# Antibody Fv designs against a putative pterin-4-alpha-carbinolamine dehydratase

Target sequence: MDFTSKHCVPCEGGIDPYKLTQAQEYLKAVEGWEILEGDTLKLQRKFEFKDFKEAMGFVNKVADLANSEDHHPNINIHSYKKVNITLYTHAIGGLSENDYIMAAKINQLV

Starting Fv, numbered sequentially along each chain: VH: QVQLKESGPGLVAPSQSLSITCTVSGFSLTSSVINWVRQPPGKGLEWLGMIYGEGVTAYNSALKSRLSISKDNSKSQVFLKMNSLHTDDTARYYCARAIRNGKAYWGQGTTLTVSS VL: DIQMTQSPASLSASVGETVTITCRASGNIFLDLAWYQQKQGKSPQLLVYYADDLADGVPSRFSGSGSGTQYSLKINSLQPEDFGSYYCQHQDLTSSTFGGGTKLEIK

Co-folded model of the target and the binder:
Amino acid sequence: MDFTSKHCVPCEGGIDPYKLTQAQEYLKAVEGWEILEGDTLKLQRKFEFKDFKEAMGFVNKVADLANSEDHHPNINIHSYKKVNITLYTHAIGGLSENDYIMAAKINQLV
Amino acid sequence: QVQLKESGPGLVAPSQSLSITCTVSGFSLTSSVINWVRQPPGKGLEWLGMIYGEGVTAYNSALKSRLSISKDNSKSQVFLKMNSLHTDDTARYYCARAIRNGKAYWGQGTTLTVSS
Amino acid sequence: DIQMTQSPASLSASVGETVTITCRASGNIFLDLAWYQQKQGKSPQLLVYYADDLADGVPSRFSGSGSGTQYSLKINSLQPEDFGSYYCQHQDLTSSTFGGGTKLEIK
């Protein structure tokens, strides 16, 4: 399944977050992402760029995408050229299809 | 006690419009997803659409030009409207809360007959 | 849109037998599949969700399995109360599709 053709849907709860087995199946459709296990399952991908300017350029593209989909990741810039993108759906306390849609679209930005 | 109950007109003429109300109790519509499903006599289940807690809707693509789902959170009611009725729209209409924590809740359904 | 092809459409079996009902999706549905039982004149009742999780109160003789595009509901040691219709359902954030149904008749 190609998630880049889909769009995020606002969720206020009322659905379950993915259990680990489902999250792992969906992970096969998004290259480079990993599942962070804890109280809340999250998706994360780490990126490294040539310099701070290129890192910020990527972050700004992610920001534009997040605004257009109305689904916002946690973005961490550190060590001037490294960026971690972490995704989960706050309203359900875990992973939903929205997180995988964003992960796939973020992959298109590199 | 989660409960859903559908109420509607029972009999409607072709080309007219349908309005069915789903009244819920035991849970909040602001944090729930409600589906509408119909079942023609002797036939299978057909999904019509859904409404999220914040009011976002989605519809069966084959029917979406004729469907509208809305709700009134303060009255604990969800509404299904369908225009341009055909005799093929004769069915039992259900509202159901989406699967959550291994549970699904369905109303008893209400029968709509579309007859000239 | 995902299409669900359910088979068989009808099935006759004796008490004590094992039966299997299948659903094939037109694309990967990532374990987002539920099974329902519906007795005549009644609302559907959830049997299985997320492909293989049994709903509360469902006897362990029911089991779901599958992945990708192929999913099955198995009923071991068929009982008289298992008579009725069975439906699979896939749902994502913007759509839902039921299989065509299987009518299970018990002799």

All structures and binding changes described here are computational predictions rather than experimental observations.

## Design 1: heavy Glu54Lys/light Asp32Asn

Heavy Glu54 in CDR-H2 touches target Pro10 and Glu12, hydrogen bonding to the latter through backbone despite their like charges. Light Asp32 in CDR-L1 hydrogen bonds to target Gln22 and Tyr26. Applied to the starting Fv, the pair favors predicted binding, and it becomes the reference.

Lys54 forms a salt bridge with Glu12, while Asn32 keeps both hydrogen bonds. Relieving charge repulsion probably helps, but neither mutation is tested alone.

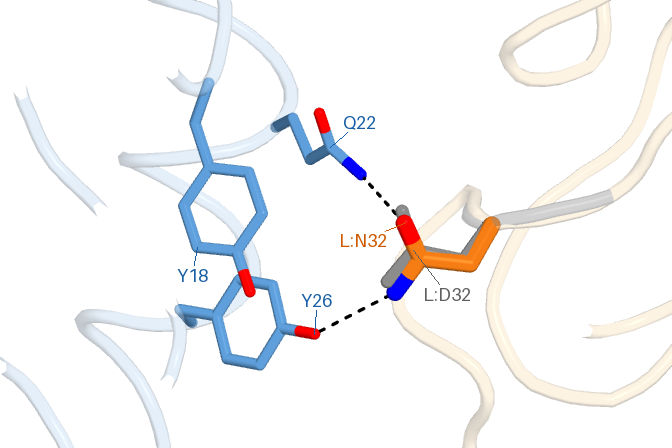
Light Asp32Asn beside target Tyr18, Gln22 and Tyr26, with the old side chain gray, the new one orange and target residues blue. Dashes in these pictures mark polar contacts in a single prediction; the text counts only contacts that most of the models share.

## Design 2: heavy Asn101Tyr

Heavy Asn101 in CDR-H3 makes a backbone hydrogen bond with target Asp16. Tyrosine appears to have no real effect on modelled binding, so Asn101 stays. The bond persists, and the added contact with Asp16 seems to contribute little.

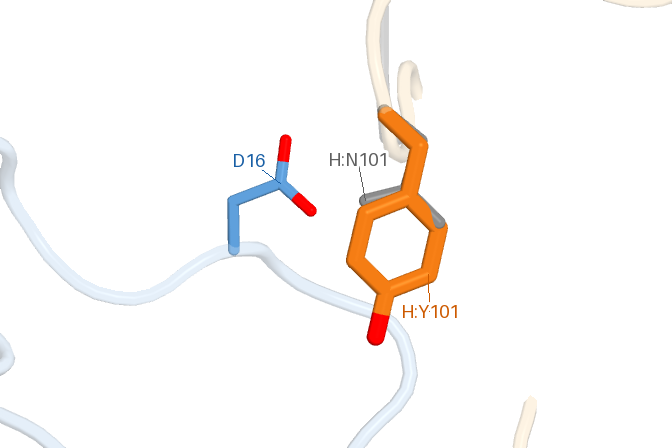
Heavy Asn101Tyr beside target Asp16.

## Design 3: light Leu93Val

Light Leu93 in CDR-L3 rests against target Val9 and Glu97. The predicted affinity with valine trails that of the reference, and Leu93 is kept. Valine reaches the same residues, but its shorter side chain may fill the space less well.

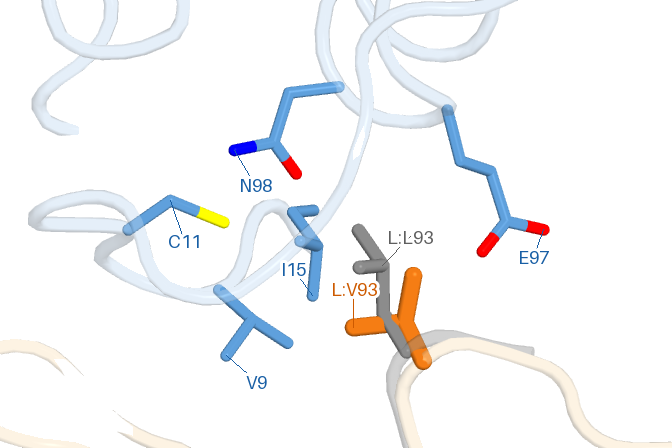
Light Leu93Val among target Val9, Cys11, Ile15, Glu97 and Asn98.

## Design 4: light Leu31Asp

Light Leu31 in CDR-L1 lies along helical target residues Thr21, Gln22 and Glu25. Applied to the reference, aspartate strongly disfavors predicted binding and is dropped. The model cannot place this Fv reliably, so its contacts are uncertain. Lost hydrophobic packing and repulsion from Glu25 are plausible causes.

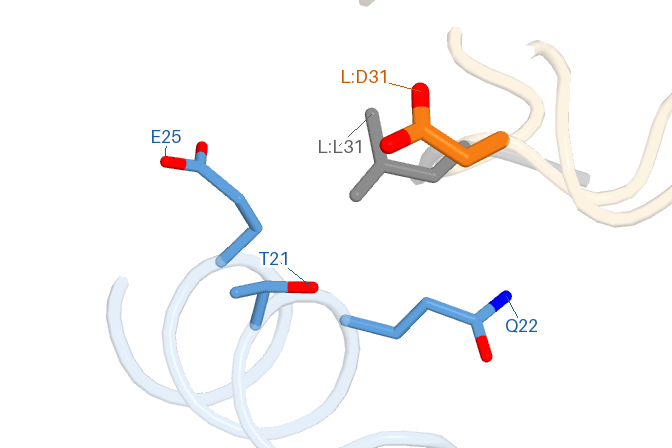
Light Leu31Asp near target Thr21, Gln22 and Glu25.

## Design 5: light Asn28His/Asp92Glu

Light Asn28 in CDR-L1 grazes target Met1. Light Asp92 in CDR-L3 forms a salt bridge with target Lys6, close to the like-charged Glu97. The pair appears to impair modelled binding and is not retained.

His28 makes no lasting contact, Glu92 keeps both charge interactions, and light Leu93 loses target Val9. That lost packing may matter, though either mutation could be responsible.

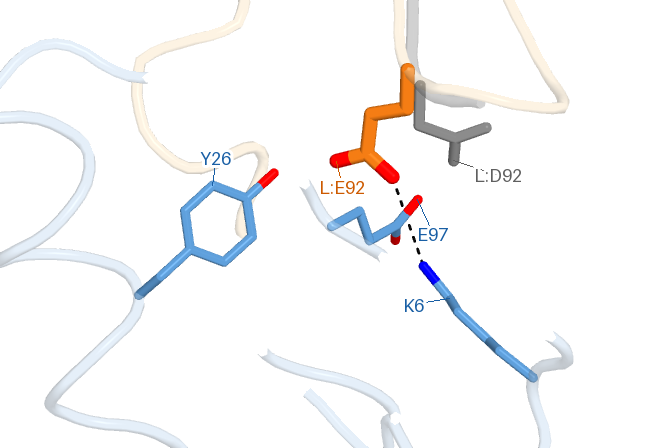
Light Asp92Glu with target Lys6, Tyr26 and Glu97.

## Design 6: heavy Ala58Phe

Heavy Ala58 in CDR-H2 has no consistent contact with the target. The predicted affinity with phenylalanine exceeds that of the reference, and this design replaces it. The ring reaches target Val9, probably covering hydrophobic surface that alanine leaves open.

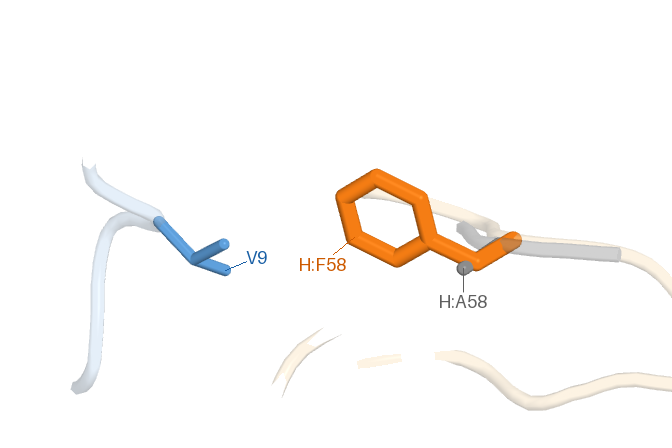
Heavy Ala58Phe beside target Val9.

## Design 7: heavy Asn101Asp

Heavy Asn101 still has its backbone hydrogen bond with target Asp16. Applied to the reference, aspartate is binding-neutral in the model and is not adopted. The bond survives, although heavy Ser31 loses one to target Gly14. A backbone interaction would explain why such different side chains fit position 101.

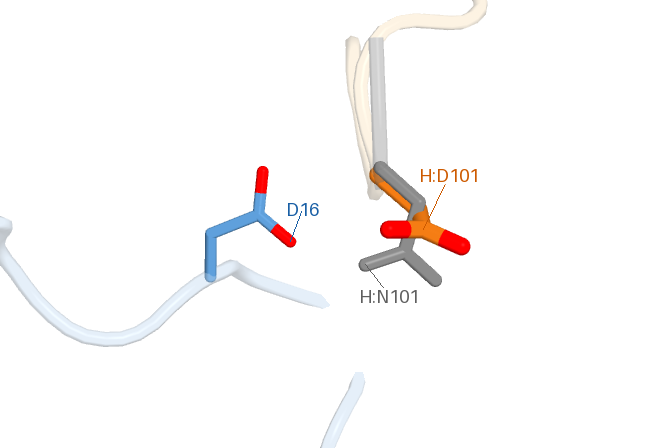
Heavy Asn101Asp beside target Asp16.

## Design 8: heavy Tyr52Trp/light Leu31Ile

Heavy Tyr52 in CDR-H2 contacts target Val9, and light Leu31 contacts target Gln22 and Glu25. The pair appears to impair modelled binding severely, so both original residues stay.

Trp52 adds target Cys11 and Ile15, but Ile31 loses Glu25 and light Phe30 loses target Phe3. Light Tyr50 also shifts its hydrogen bond from target Asp16 to the Pro17 backbone. Disturbed light-chain packing may outweigh the gains, with neither mutation singled out.

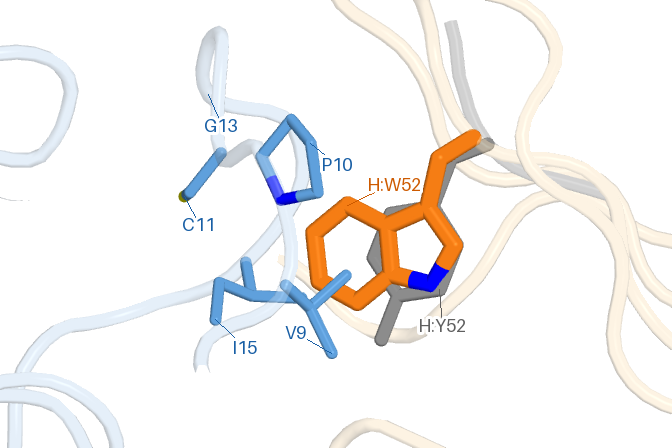
Heavy Tyr52Trp among target Val9, Pro10, Cys11, Gly13 and Ile15.

## Design 9: light Tyr50Thr

Light Tyr50 in CDR-L2 leans against target Asp16 and hydrogen bonds to it. The computed affinity with threonine exceeds that of the reference, making this the new reference. Thr50 instead contacts target Lys19, with a backbone hydrogen bond. A compact side chain may let the loop settle better against that lysine.

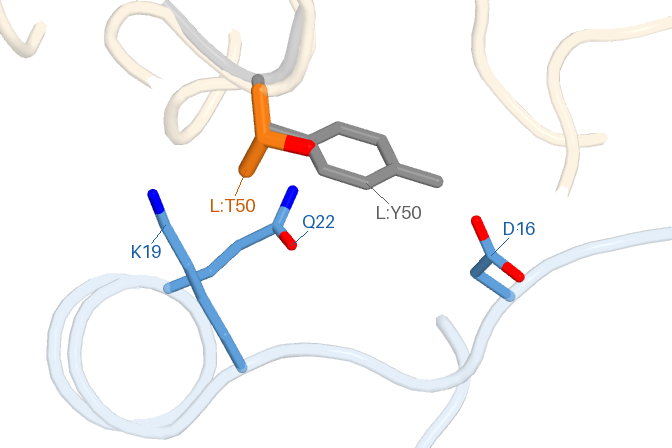
Light Tyr50Thr with target Asp16, Lys19 and Gln22.

## Design 10: heavy Thr30Ser

Heavy Thr30 in CDR-H1 only brushes target Glu12. Applied to the reference, serine is predicted to be binding-neutral, and Thr30 stays. Serine is equally peripheral. Heavy Lys54 loses its salt bridge with Glu12, suggesting that the bridge itself is dispensable.

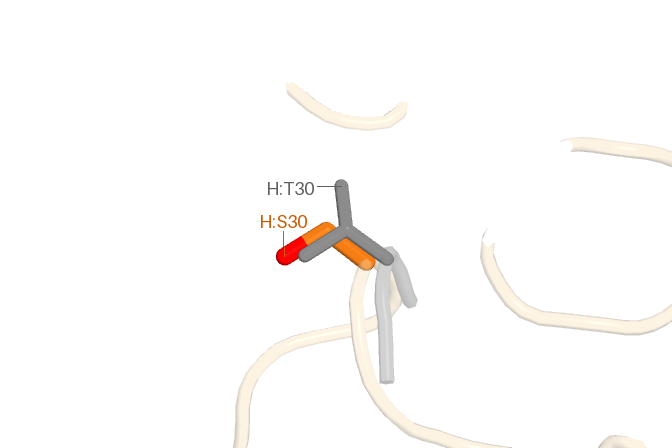
Heavy Thr30Ser, with no target residue near enough to show.

## Design 11: light Asp53Glu

Light Asp53 in CDR-L2 forms a salt bridge with target Lys19. Glutamate appears to leave modelled binding unchanged and is not kept. It preserves the bridge and lies against Lys19, while light Thr50 and Asp52 lose their contacts with that lysine. These changes may roughly cancel.

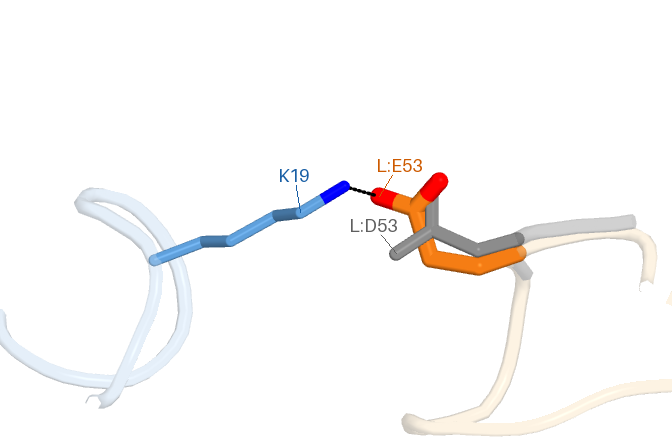
Light Asp53Glu beside target Lys19.

## Design 12: heavy Tyr52Arg/Ala98Pro

Heavy Tyr52 touches target Val9, and heavy Ala98 in CDR-H3 just reaches target Gly14. The pair's predicted affinity trails that of the reference, which stands.

Arg52 trades Val9 for a hydrogen bond to the target Pro10 backbone, and Pro98 makes no stable contact. Light Thr94 picks up Val9, but light Leu93 loses target Glu97 and heavy Lys54 loses its salt bridge. Removing the ring or constraining CDR-H3 could each explain the decline.

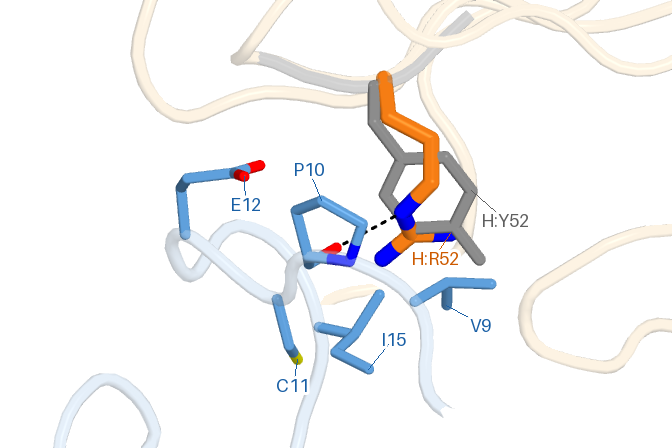
Heavy Tyr52Arg among target Val9, Pro10, Cys11, Glu12 and Ile15.

## Design 13: light Phe30Tyr

Light Phe30 in CDR-L1 nestles among target Met1, Phe3, Glu25 and Tyr26, with a backbone hydrogen bond to Gln22. Applied to the reference, tyrosine is binding-neutral in the model, so Phe30 stays. Tyr30 keeps all of these except Met1, and the similar ring probably preserves the important packing.

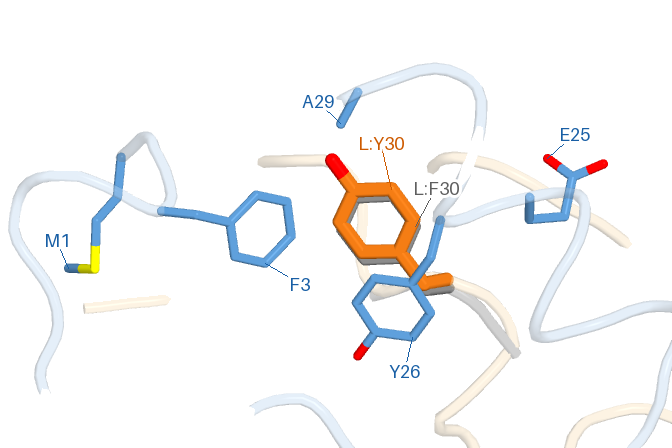
Light Phe30Tyr with target Met1, Phe3, Glu25, Tyr26 and Ala29.

## Design 14: light Phe30Trp/Asn32Ser

Light Phe30 occupies that same patch, while light Asn32 hydrogen bonds to target Gln22 and Tyr26. The pair appears to impair predicted binding and is set aside.

Trp30 exchanges target Met1 for Ala29, Ser32 keeps both hydrogen bonds, and light Leu31 loses target Thr21. The bulkier ring may displace the loop, but the contacts do not establish which mutation is costly.

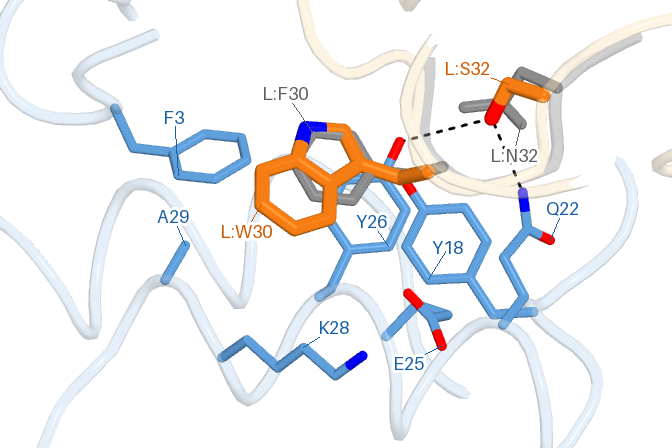
Light Phe30Trp/Asn32Ser near target Phe3, Gln22, Glu25, Tyr26 and Ala29.

## Design 15: light Phe30Leu

Light Phe30 again starts out against target Met1, Phe3, Glu25 and Tyr26. The predicted affinity with leucine falls far below that of the reference, and Phe30 is retained. Leu30 loses only Phe3, a contact that tyrosine and tryptophan both keep. Aromatic packing there likely matters more than hydrophobicity alone.

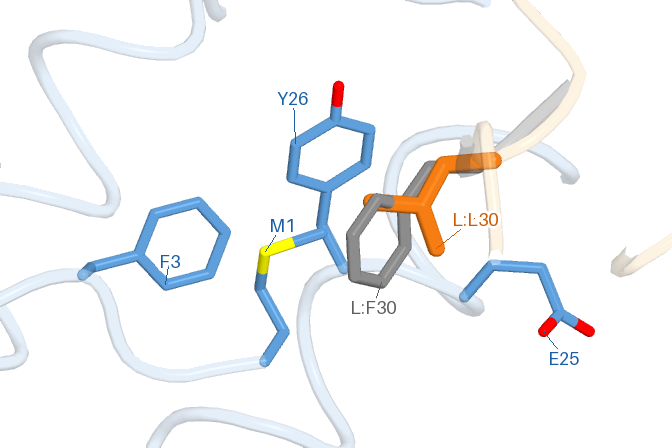
Light Phe30Leu with target Met1, Phe3, Glu25 and Tyr26.

## Design 16: light Thr50Val

Light Thr50 meets target Lys19 through packing and a backbone hydrogen bond. Applied to the reference, valine is predicted to be binding-neutral, and Thr50 stays. Val50 keeps the packing without the bond, suggesting that threonine's advantage over tyrosine comes from its compact shape.

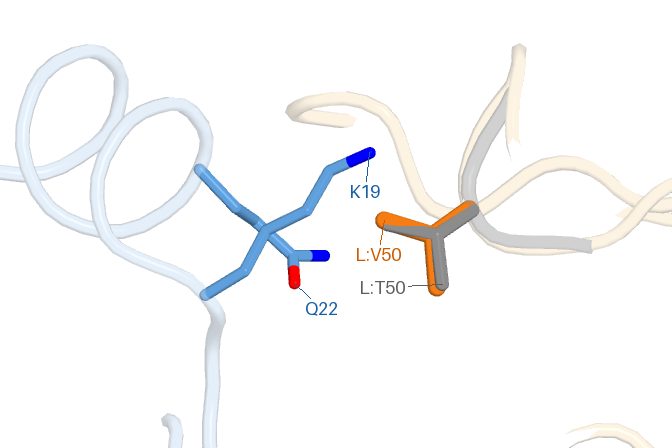
Light Thr50Val with target Lys19 and Gln22.

## Design 17: heavy Lys54Arg/light Asp53Asn

Heavy Lys54 forms a salt bridge with target Glu12, as light Asp53 does with target Lys19. The pair appears to have no net effect on modelled binding and is not carried forward.

Arg54 keeps its bridge and Asn53 hydrogen bonds to Lys19, while light Thr50 and Asp52 lose contacts with that lysine. Position 53 may need only a polar partner, although opposing effects could be hidden.

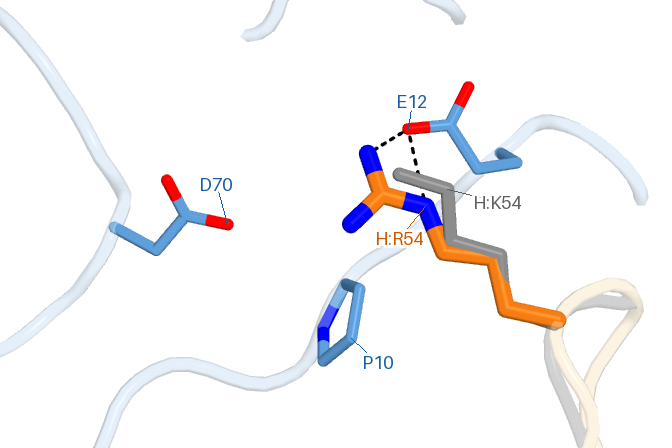
Heavy Lys54Arg with target Pro10, Glu12 and Asp70.

## Design 18: heavy Val33Ile

Heavy Val33 in CDR-H1 sits against target Gly14. The computed affinity with isoleucine roughly equals that of the reference, so Val33 stays. Ile33 makes the same contact, and its extra carbon apparently adds nothing useful.

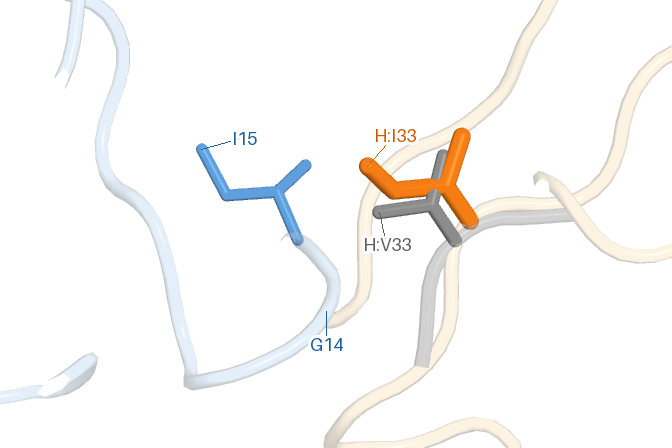
Heavy Val33Ile beside target Gly14 and Ile15.

## Final design and target preferences

Design 9 is the best overall, carrying heavy Glu54Lys/Ala58Phe and light Asp32Asn/Tyr50Thr. Its interface is modelled with confidence, and it is predicted to bind far better than the starting Fv.

Final sequence: VH: QVQLKESGPGLVAPSQSLSITCTVSGFSLTSSVINWVRQPPGKGLEWLGMIYGKGVTFYNSALKSRLSISKDNSKSQVFLKMNSLHTDDTARYYCARAIRNGKAYWGQGTTLTVSS VL: DIQMTQSPASLSASVGETVTITCRASGNIFLNLAWYQQKQGKSPQLLVYTADDLADGVPSRFSGSGSGTQYSLKINSLQPEDFGSYYCQHQDLTSSTFGGGTKLEIK

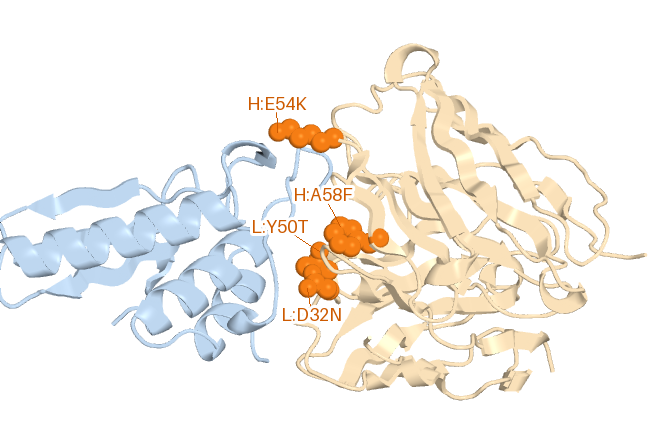
The final complex, with the target pale blue, the Fv pale orange and side chains that differ from the start as orange spheres.

At the target patch formed by Phe3, Gln22, Glu25 and Tyr26, the predictions favor phenylalanine or tyrosine at light 30, leucine at light 31 and a hydrogen-bonding residue such as asparagine at light 32. Around target Val9, they favor phenylalanine at heavy 58 and leucine at light 93. Heavy Tyr52 is best retained, although it is only ever replaced alongside another mutation.

Near the charged target residues, the predictions favor compact threonine or valine at light 50 and an acidic or polar residue at light 53, both facing Lys19. They also lean toward a basic residue at heavy 54 by Glu12, and toward keeping light Asp92 by Lys6. Heavy 30, 33 and 101 tolerate the substitutions tried.

The clearest predicted penalties come from leucine at light 30, aspartate at light 31 and the heavy Tyr52Trp/light Leu31Ile combination, with a smaller one for shortening light Leu93.